Engineer: The surface this nanobody covers on its target, a glutaredoxin from Gammaproteobacteria, is a patch of loops and adjoining helices, with hydrophobic side chains set among several basic ones.

The target sequence is MIQVGDLLTRPTKMKRSPQDQQQVAEACQQLALYQLPRCPFCIKVRRAMHKLNLPIEKRNVNPGSPHRDALMAGGGRVKSPCLRIEENGETRWMYESNDIIAYLQQRFG

The starting nanobody is QVQLQESGGGLVQAGGSLRLSCAASGTISNILFMGWYRQAPGKEREFVATIDWVGDTLYADSVKGRFTISRDNAKNTVYLQMNSLKPEDTAVYYCAVDIAEGADYYELIEYWGQGTQVTVSS

Predicted complex (target, then binder):
Amino acid sequence: MIQVGDLLTRPTKMKRSPQDQQQVAEACQQLALYQLPRCPFCIKVRRAMHKLNLPIEKRNVNPGSPHRDALMAGGGRVKSPCLRIEENGETRWMYESNDIIAYLQQRFG
Amino acid sequence: QVQLQESGGGLVQAGGSLRLSCAASGTISNILFMGWYRQAPGKEREFVATIDWVGDTLYADSVKGRFTISRDNAKNTVYLQMNSLKPEDTAVYYCAVDIAEGADYYELIEYWGQGTQVTVSS
């Protein structure tokens, strides 16, 4: 059985200078991924986040989660994955895994 | 269309046990979560437990260690084994399922049962 720790050392992550990576990490504080861990489309987004080295918070939308309520109230649909983007005092809820991946690649790639 | 048929409620003394069942029927495709909520008189409906399609479970803190959720995917049925029951567990228990729709996402469509009464006497 493969364990998480040592196998995540494979060189798949984008590398940046420490200063650039700190700026990316600060920008990611304005992002959150509303997701389900076993959803294949969420896995696709998380793989893109890993390749781009983006420390975006993951918020699970399972039954009983307050993040499900927040997704419904803010985005209007309990639809996974969804990227919440806070920018210039406005909040956007971006659905669709391919659109999310394209956004992240354009912004951070 | 999905119909949920709950059973197993009733009257039981404190310290006792009950097992709730809920079978889903109709036009069913991807049932991702099956679970239970409850509503006591004068209170809001609260989450009790859920189980996903691979068997991972989540429980409300108030029932951990006393309640066990399980599911039979072949029968589209979820069970709630309730042990060490307390008067505070008295409520109408509702079965709920999330069915996934979509090709490049999971949109969760939630269906609810009519509820089954559980009464725990002291």

What should I know before we discuss changes?

Analyst: Every structure here is computed, and every effect reflects how a prediction model rates the interface, so nothing is measured. Numbering runs sequentially along each chain, without an antibody scheme. Each candidate is compared with the working design, the best so far.

Engineer: Take F33W/L108V. The binder's F33, in CDR1, rests against target L36, N62 and P63. Its L108, in CDR3, touches target L36 and V78 and shares a backbone hydrogen bond with V78.

Analyst: This candidate is far less likely to bind, by the model, and has no reliable pose. Tryptophan may crowd one site, or valine may underfill the other, but the two effects can't be separated. We keep the starting design.

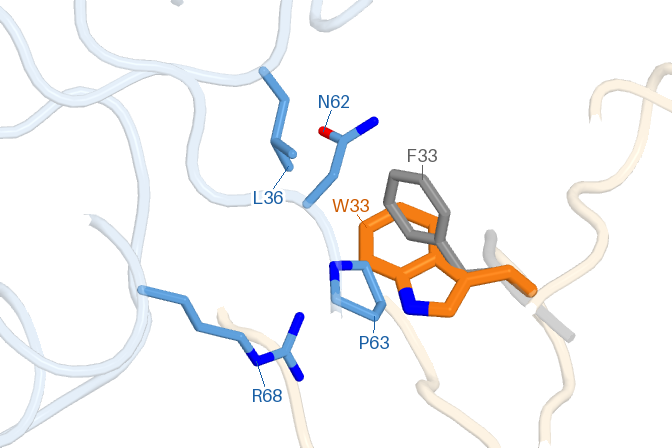
F33W near target L36, N62, P63 and R68, with the old side chain gray, the new one orange and target residues blue, as in all the close-ups. Here and below, any dashes link polar atoms that lie close in one sampled model; a bond that most other predictions lack is treated as absent in the text.

Engineer: What about Y105S? That CDR3 tyrosine lies against the target's K79 and E96.

Analyst: Predicted stability is about the same, so the change isn't kept. Serine still touches K79 but loses E96, while the binder's D104 gains a hydrogen bond involving backbone with target S97. The ring seems dispensable, or the new bond makes up for it.

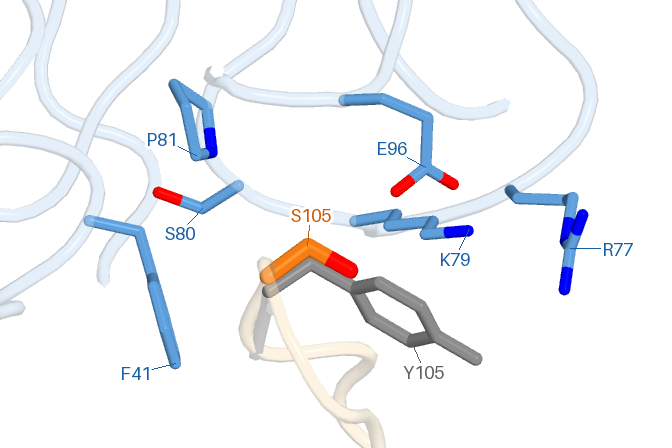
Y105S with target F41, K79, E96 and nearby residues.

Engineer: And V54Y/A103S? V54 in CDR2 contacts target R38, and A103 in CDR3 just grazes target F41.

Analyst: That is expected to be a stronger binder and becomes the working design. Y54 lies against R38, and S103 has no consistent partner. The binder's L58 now reaches target N62, although D52 loses its salt bridge to R38, W53 leaves R38, and Y105 leaves target E96. An aromatic ring can pair well with arginine's flat, charged end, which may explain the gain, but neither change is tested alone.

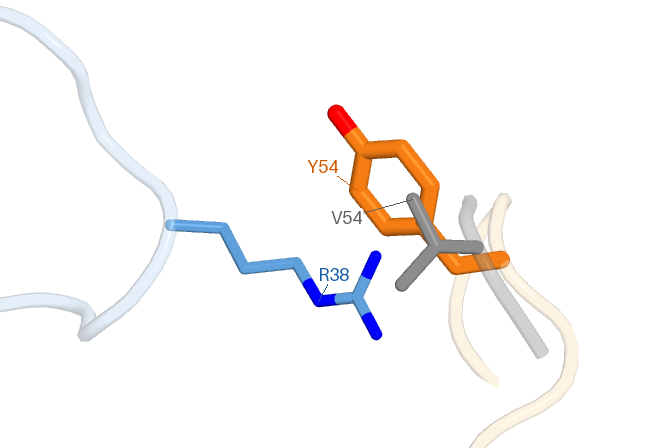
V54Y beside target R38.

Engineer: How does Y106E fare? This CDR3 tyrosine covers target C39, P40 and F41, and its backbone hydrogen bonds to that of target S80.

Analyst: It is predicted to destabilize the complex severely, and we drop it. No dependable pose emerges. Glutamate probably makes a poor cover for this nonpolar patch, since burying its charge means giving up water.

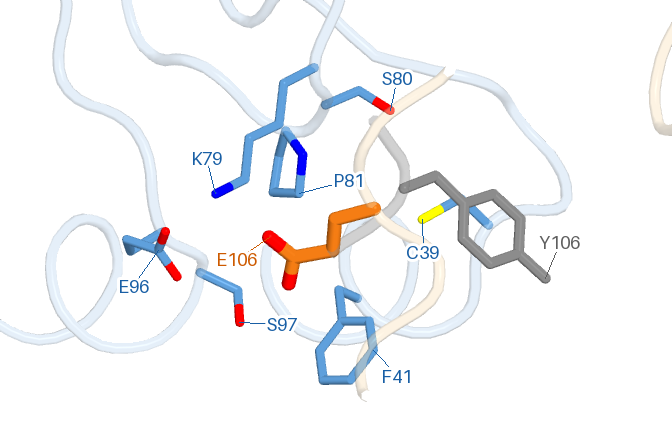
Y106E with target C39, F41, S80 and their neighbors.

Engineer: Suppose we make Y54K, replacing the ring that sits against target R38.

Analyst: Expect a much weaker binder, so Y54 stays. The model can't place this candidate with confidence. A plausible cause is that lysine removes the ring and brings a positive charge up to a positive arginine.

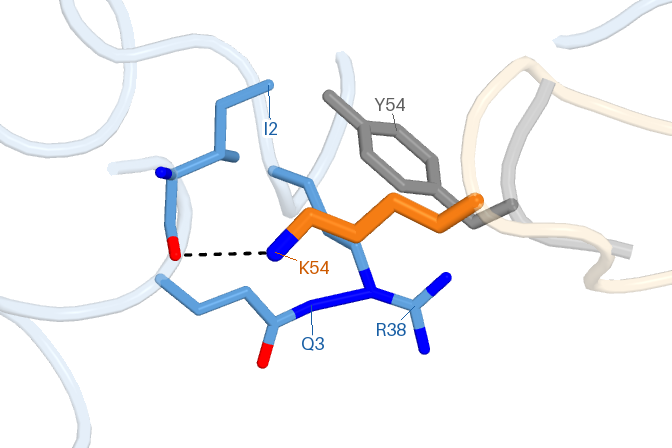
Y54K with target R38, I2 and Q3.

Engineer: What happens with D98H? The binder's D98, in CDR3, forms a salt bridge with target R68.

Analyst: By the model, binding becomes far less likely, and D98 is retained. There is no trustworthy pose to inspect, but histidine is bulkier and lacks the negative charge, so losing the salt bridge is a reasonable explanation.

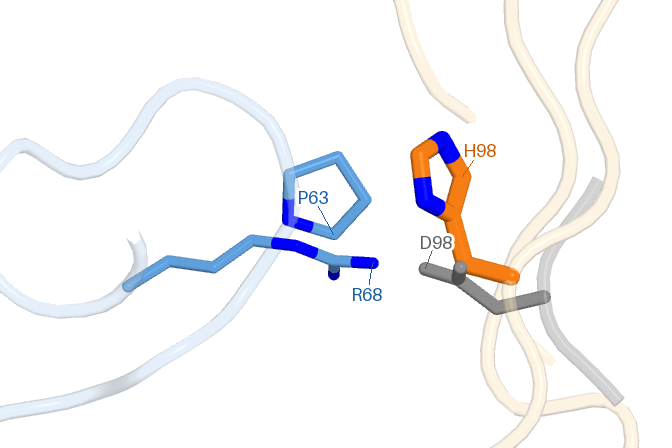
D98H laid onto the earlier design's pose, near target P63 and R68.

Engineer: Consider Y105G. In the working design, that tyrosine touches only target K79.

Analyst: The change is predicted to stabilize the complex, and we carry it forward. Glycine only brushes target F41, K79, S80 and P81. Next door, the binder's D104 gains a backbone-to-backbone hydrogen bond with target S97 and settles against E96, despite their shared negative charge. Glycine's small size and backbone freedom may let the loop sit closer. Serine gave no gain here, though in an earlier background.

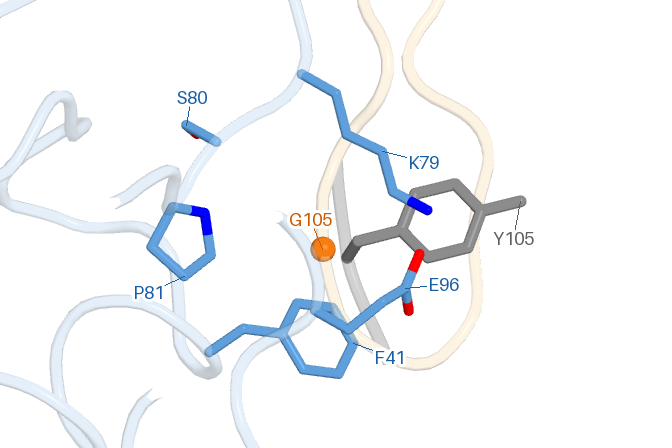
Y105G among target F41, K79, S80, P81 and E96.

Engineer: The binder's E110, in CDR3, also makes a salt bridge with target R68. What does E110Q do?

Analyst: It leaves the candidate about as likely to bind, by the model, so E110 stays. Glutamine makes only glancing contact with R68. This salt bridge appears to matter little, perhaps because D98 still pairs with the same arginine.

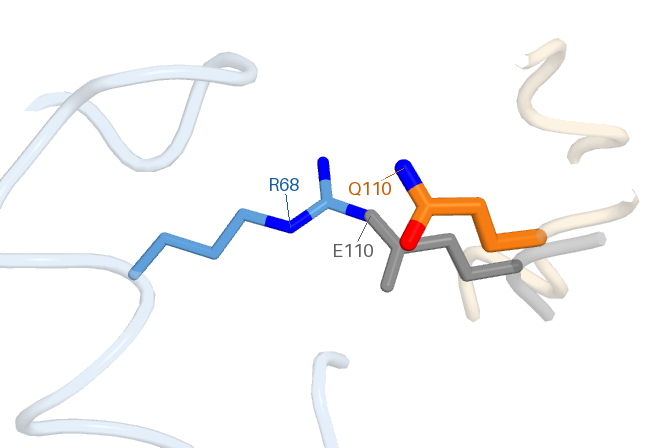
E110Q beside target R68.

Engineer: What about Y54K with G105 now in place? The tyrosine still lies against target R38.

Analyst: It is expected to be a weaker binder and is set aside, though the drop is smaller than before. This time there is a pose, with K54 against R38 and their positive charges close together. The binder's W53 regains R38 and D104 adds contacts with target S97 and N98, while L58 loses target N62. Charge repulsion fits both lysine results, and the rearranged CDR3 may cushion it here.

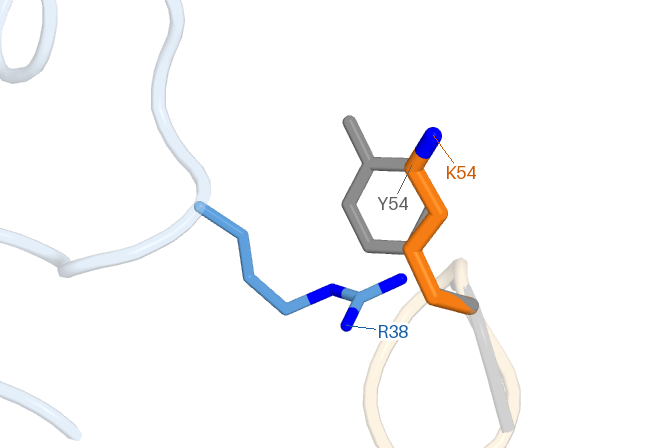
Y54K next to target R38.

Engineer: Then F33W/D98V? That alters both the ring on target L36, N62 and P63 and the aspartate paired with target R68.

Analyst: The model predicts strong destabilization and finds no convincing pose, so neither change is kept. Losing the aspartate could be enough, given the histidine result. W33 has appeared only alongside other changes, so its own effect is unknown.

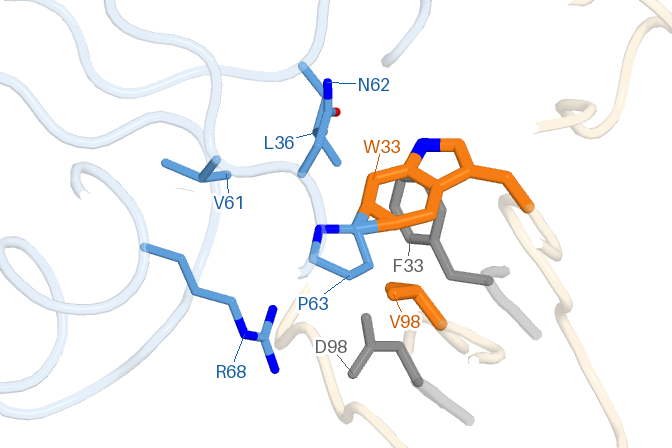
F33W/D98V with target L36, V61, N62, P63 and R68.

Engineer: Y106H puts a different ring where tyrosine covers target C39, P40 and F41 and bonds to the S80 backbone. How does that go?

Analyst: It is less likely to bind, by the model, and Y106 remains. Histidine keeps C39 and the S80 bond but loses P40 and F41, and the binder's D104 loses its backbone-to-backbone bond with target S97. Taken with the glutamate result, this suggests the patch needs a large, mostly nonpolar ring.

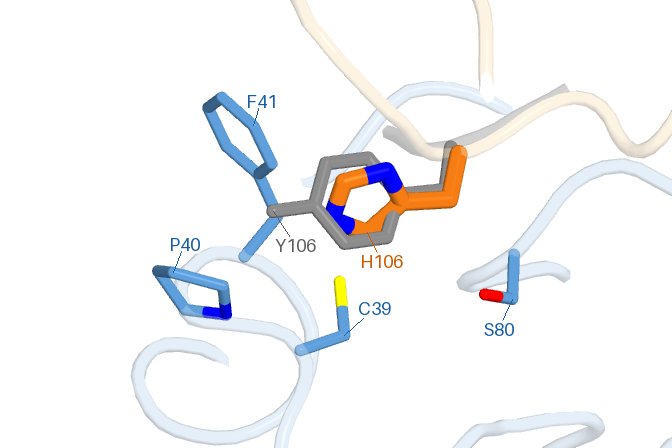
Y106H against target C39, P40, F41 and S80.

Engineer: And E107Y? This CDR3 glutamate lies along target R77 and K79, forming a salt bridge with R77.

Analyst: A weaker binder is expected, so we leave it out. Tyrosine touches both residues but can't make the salt bridge. The cost could come from the missing charge or from fitting a bulky ring between flexible, basic side chains.

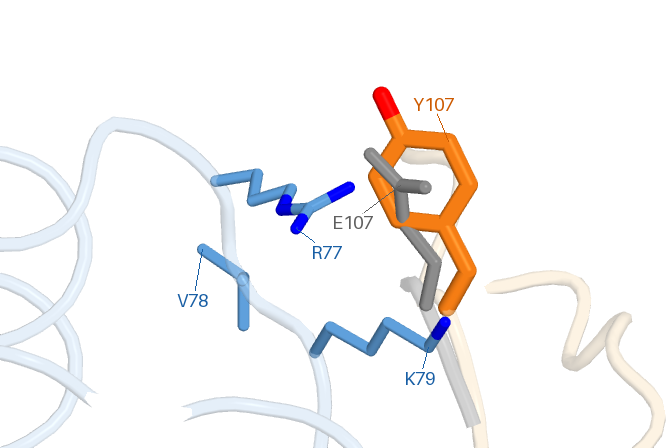
E107Y with target R77, V78 and K79.

Engineer: What of L108T? The leucine contacts target L36 and V78 and has that backbone bond to V78.

Analyst: It is predicted to destabilize the complex greatly, and L108 stays. The pose is too uncertain to read. Threonine is shorter, more polar and branched close to the backbone, so it probably fills this hydrophobic site poorly. Valine has a similar shape and may have contributed to the earlier paired loss.

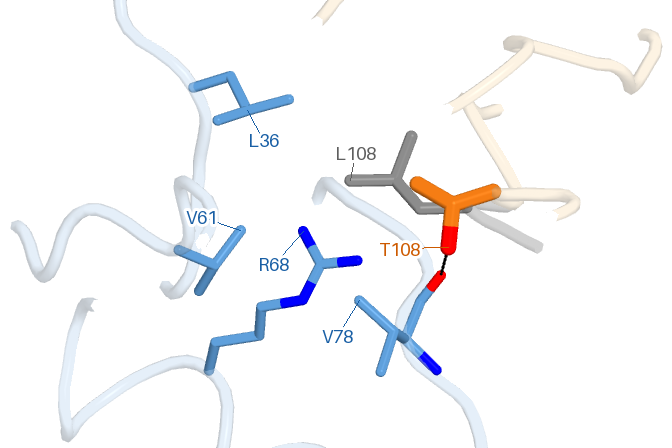
L108T near target L36, V61, R68 and V78.

Engineer: How about L58Y, where the CDR2 leucine touches target N62?

Analyst: The candidate is more likely to bind, by the model, and becomes the working design. Tyrosine has the same partner, N62, so the contacts don't explain the gain. A flat ring may simply suit the asparagine's amide better.

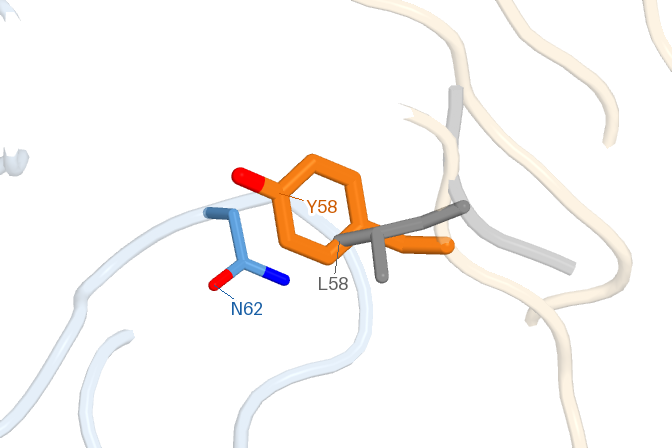
L58Y beside target N62.

Engineer: What does D98G do, removing the side chain that pairs with target R68?

Analyst: It is expected to give a far weaker binder, and we discard it. The nanobody takes a different pose, in which G98 has no lasting target contact. Glycine can't be too bulky, so the lost aspartate is the likeliest common cause across the histidine, valine and glycine candidates.

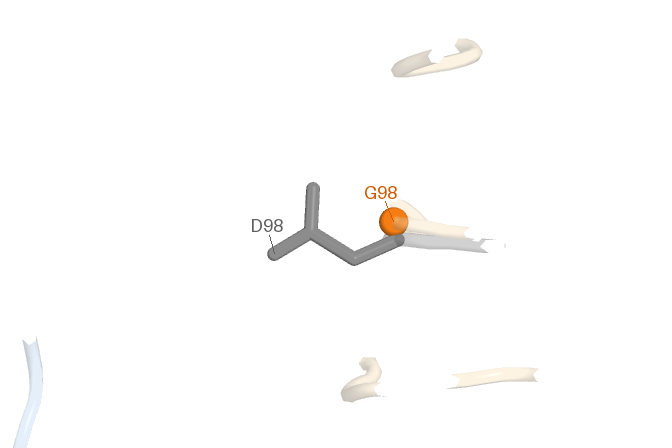
D98G with the old binder laid onto the new pose, where no target residue is close enough to be drawn.

Engineer: And E107Q? In the current working design, E107 touches target K79 but shows no salt bridge with R77.

Analyst: Predicted stability is essentially unchanged, so E107 stays. Glutamine contacts both R77 and K79. The charge seems optional in this background, which hints that tyrosine's earlier cost came from its shape.

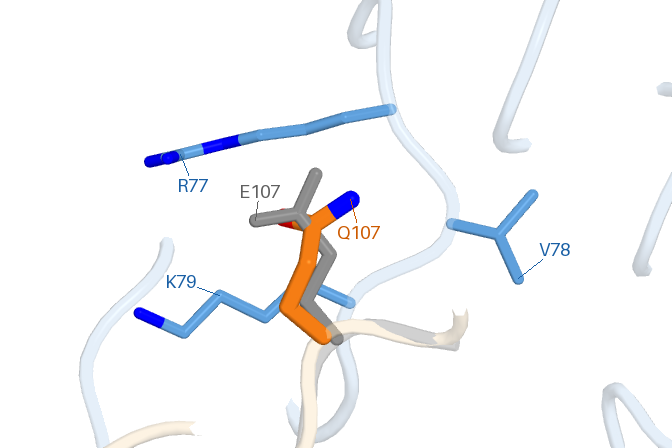
E107Q with target R77, V78 and K79.

Engineer: Which design comes out best overall?

Analyst: The one carrying V54Y/L58Y/A103S/Y105G. By the model, it is far more likely to bind than the starting nanobody, and its interface is predicted with confidence.

Its sequence is QVQLQESGGGLVQAGGSLRLSCAASGTISNILFMGWYRQAPGKEREFVATIDWYGDTYYADSVKGRFTISRDNAKNTVYLQMNSLKPEDTAVYYCAVDIAEGSDGYELIEYWGQGTQVTVSS

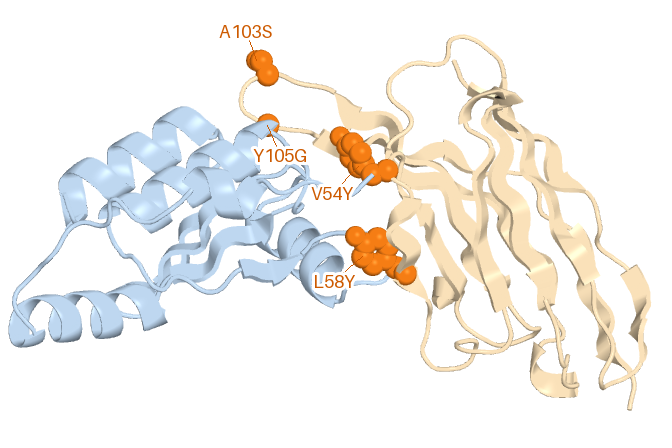
The whole final complex, with the target pale blue, the binder pale orange and side chains that differ from the start as orange spheres.

Engineer: So what does this target want from a binder?

Analyst: The predictions favor three anchors in CDR3: an aspartate at 98 for target R68, a large aromatic at 106 over target C39, P40 and F41, and a leucine at 108 against target V78. The last two also make backbone hydrogen bonds to the target. Glycine is favored at binder position 105, apparently letting D104 reach target S97. In CDR2, tyrosine suits 58, beside target N62, and probably 54, beside target R38. The binder's F33, F47 and T50 gather around target P63, and D56 pairs with R38, though none is tested alone.

The predictions disfavor lysine facing R38, tyrosine at 107, smaller polar residues at 106 or 108, and removing the aspartate at 98. The glutamates at 107 and 110 each tolerate glutamine, so even on this basic surface, only some negative charges appear to matter.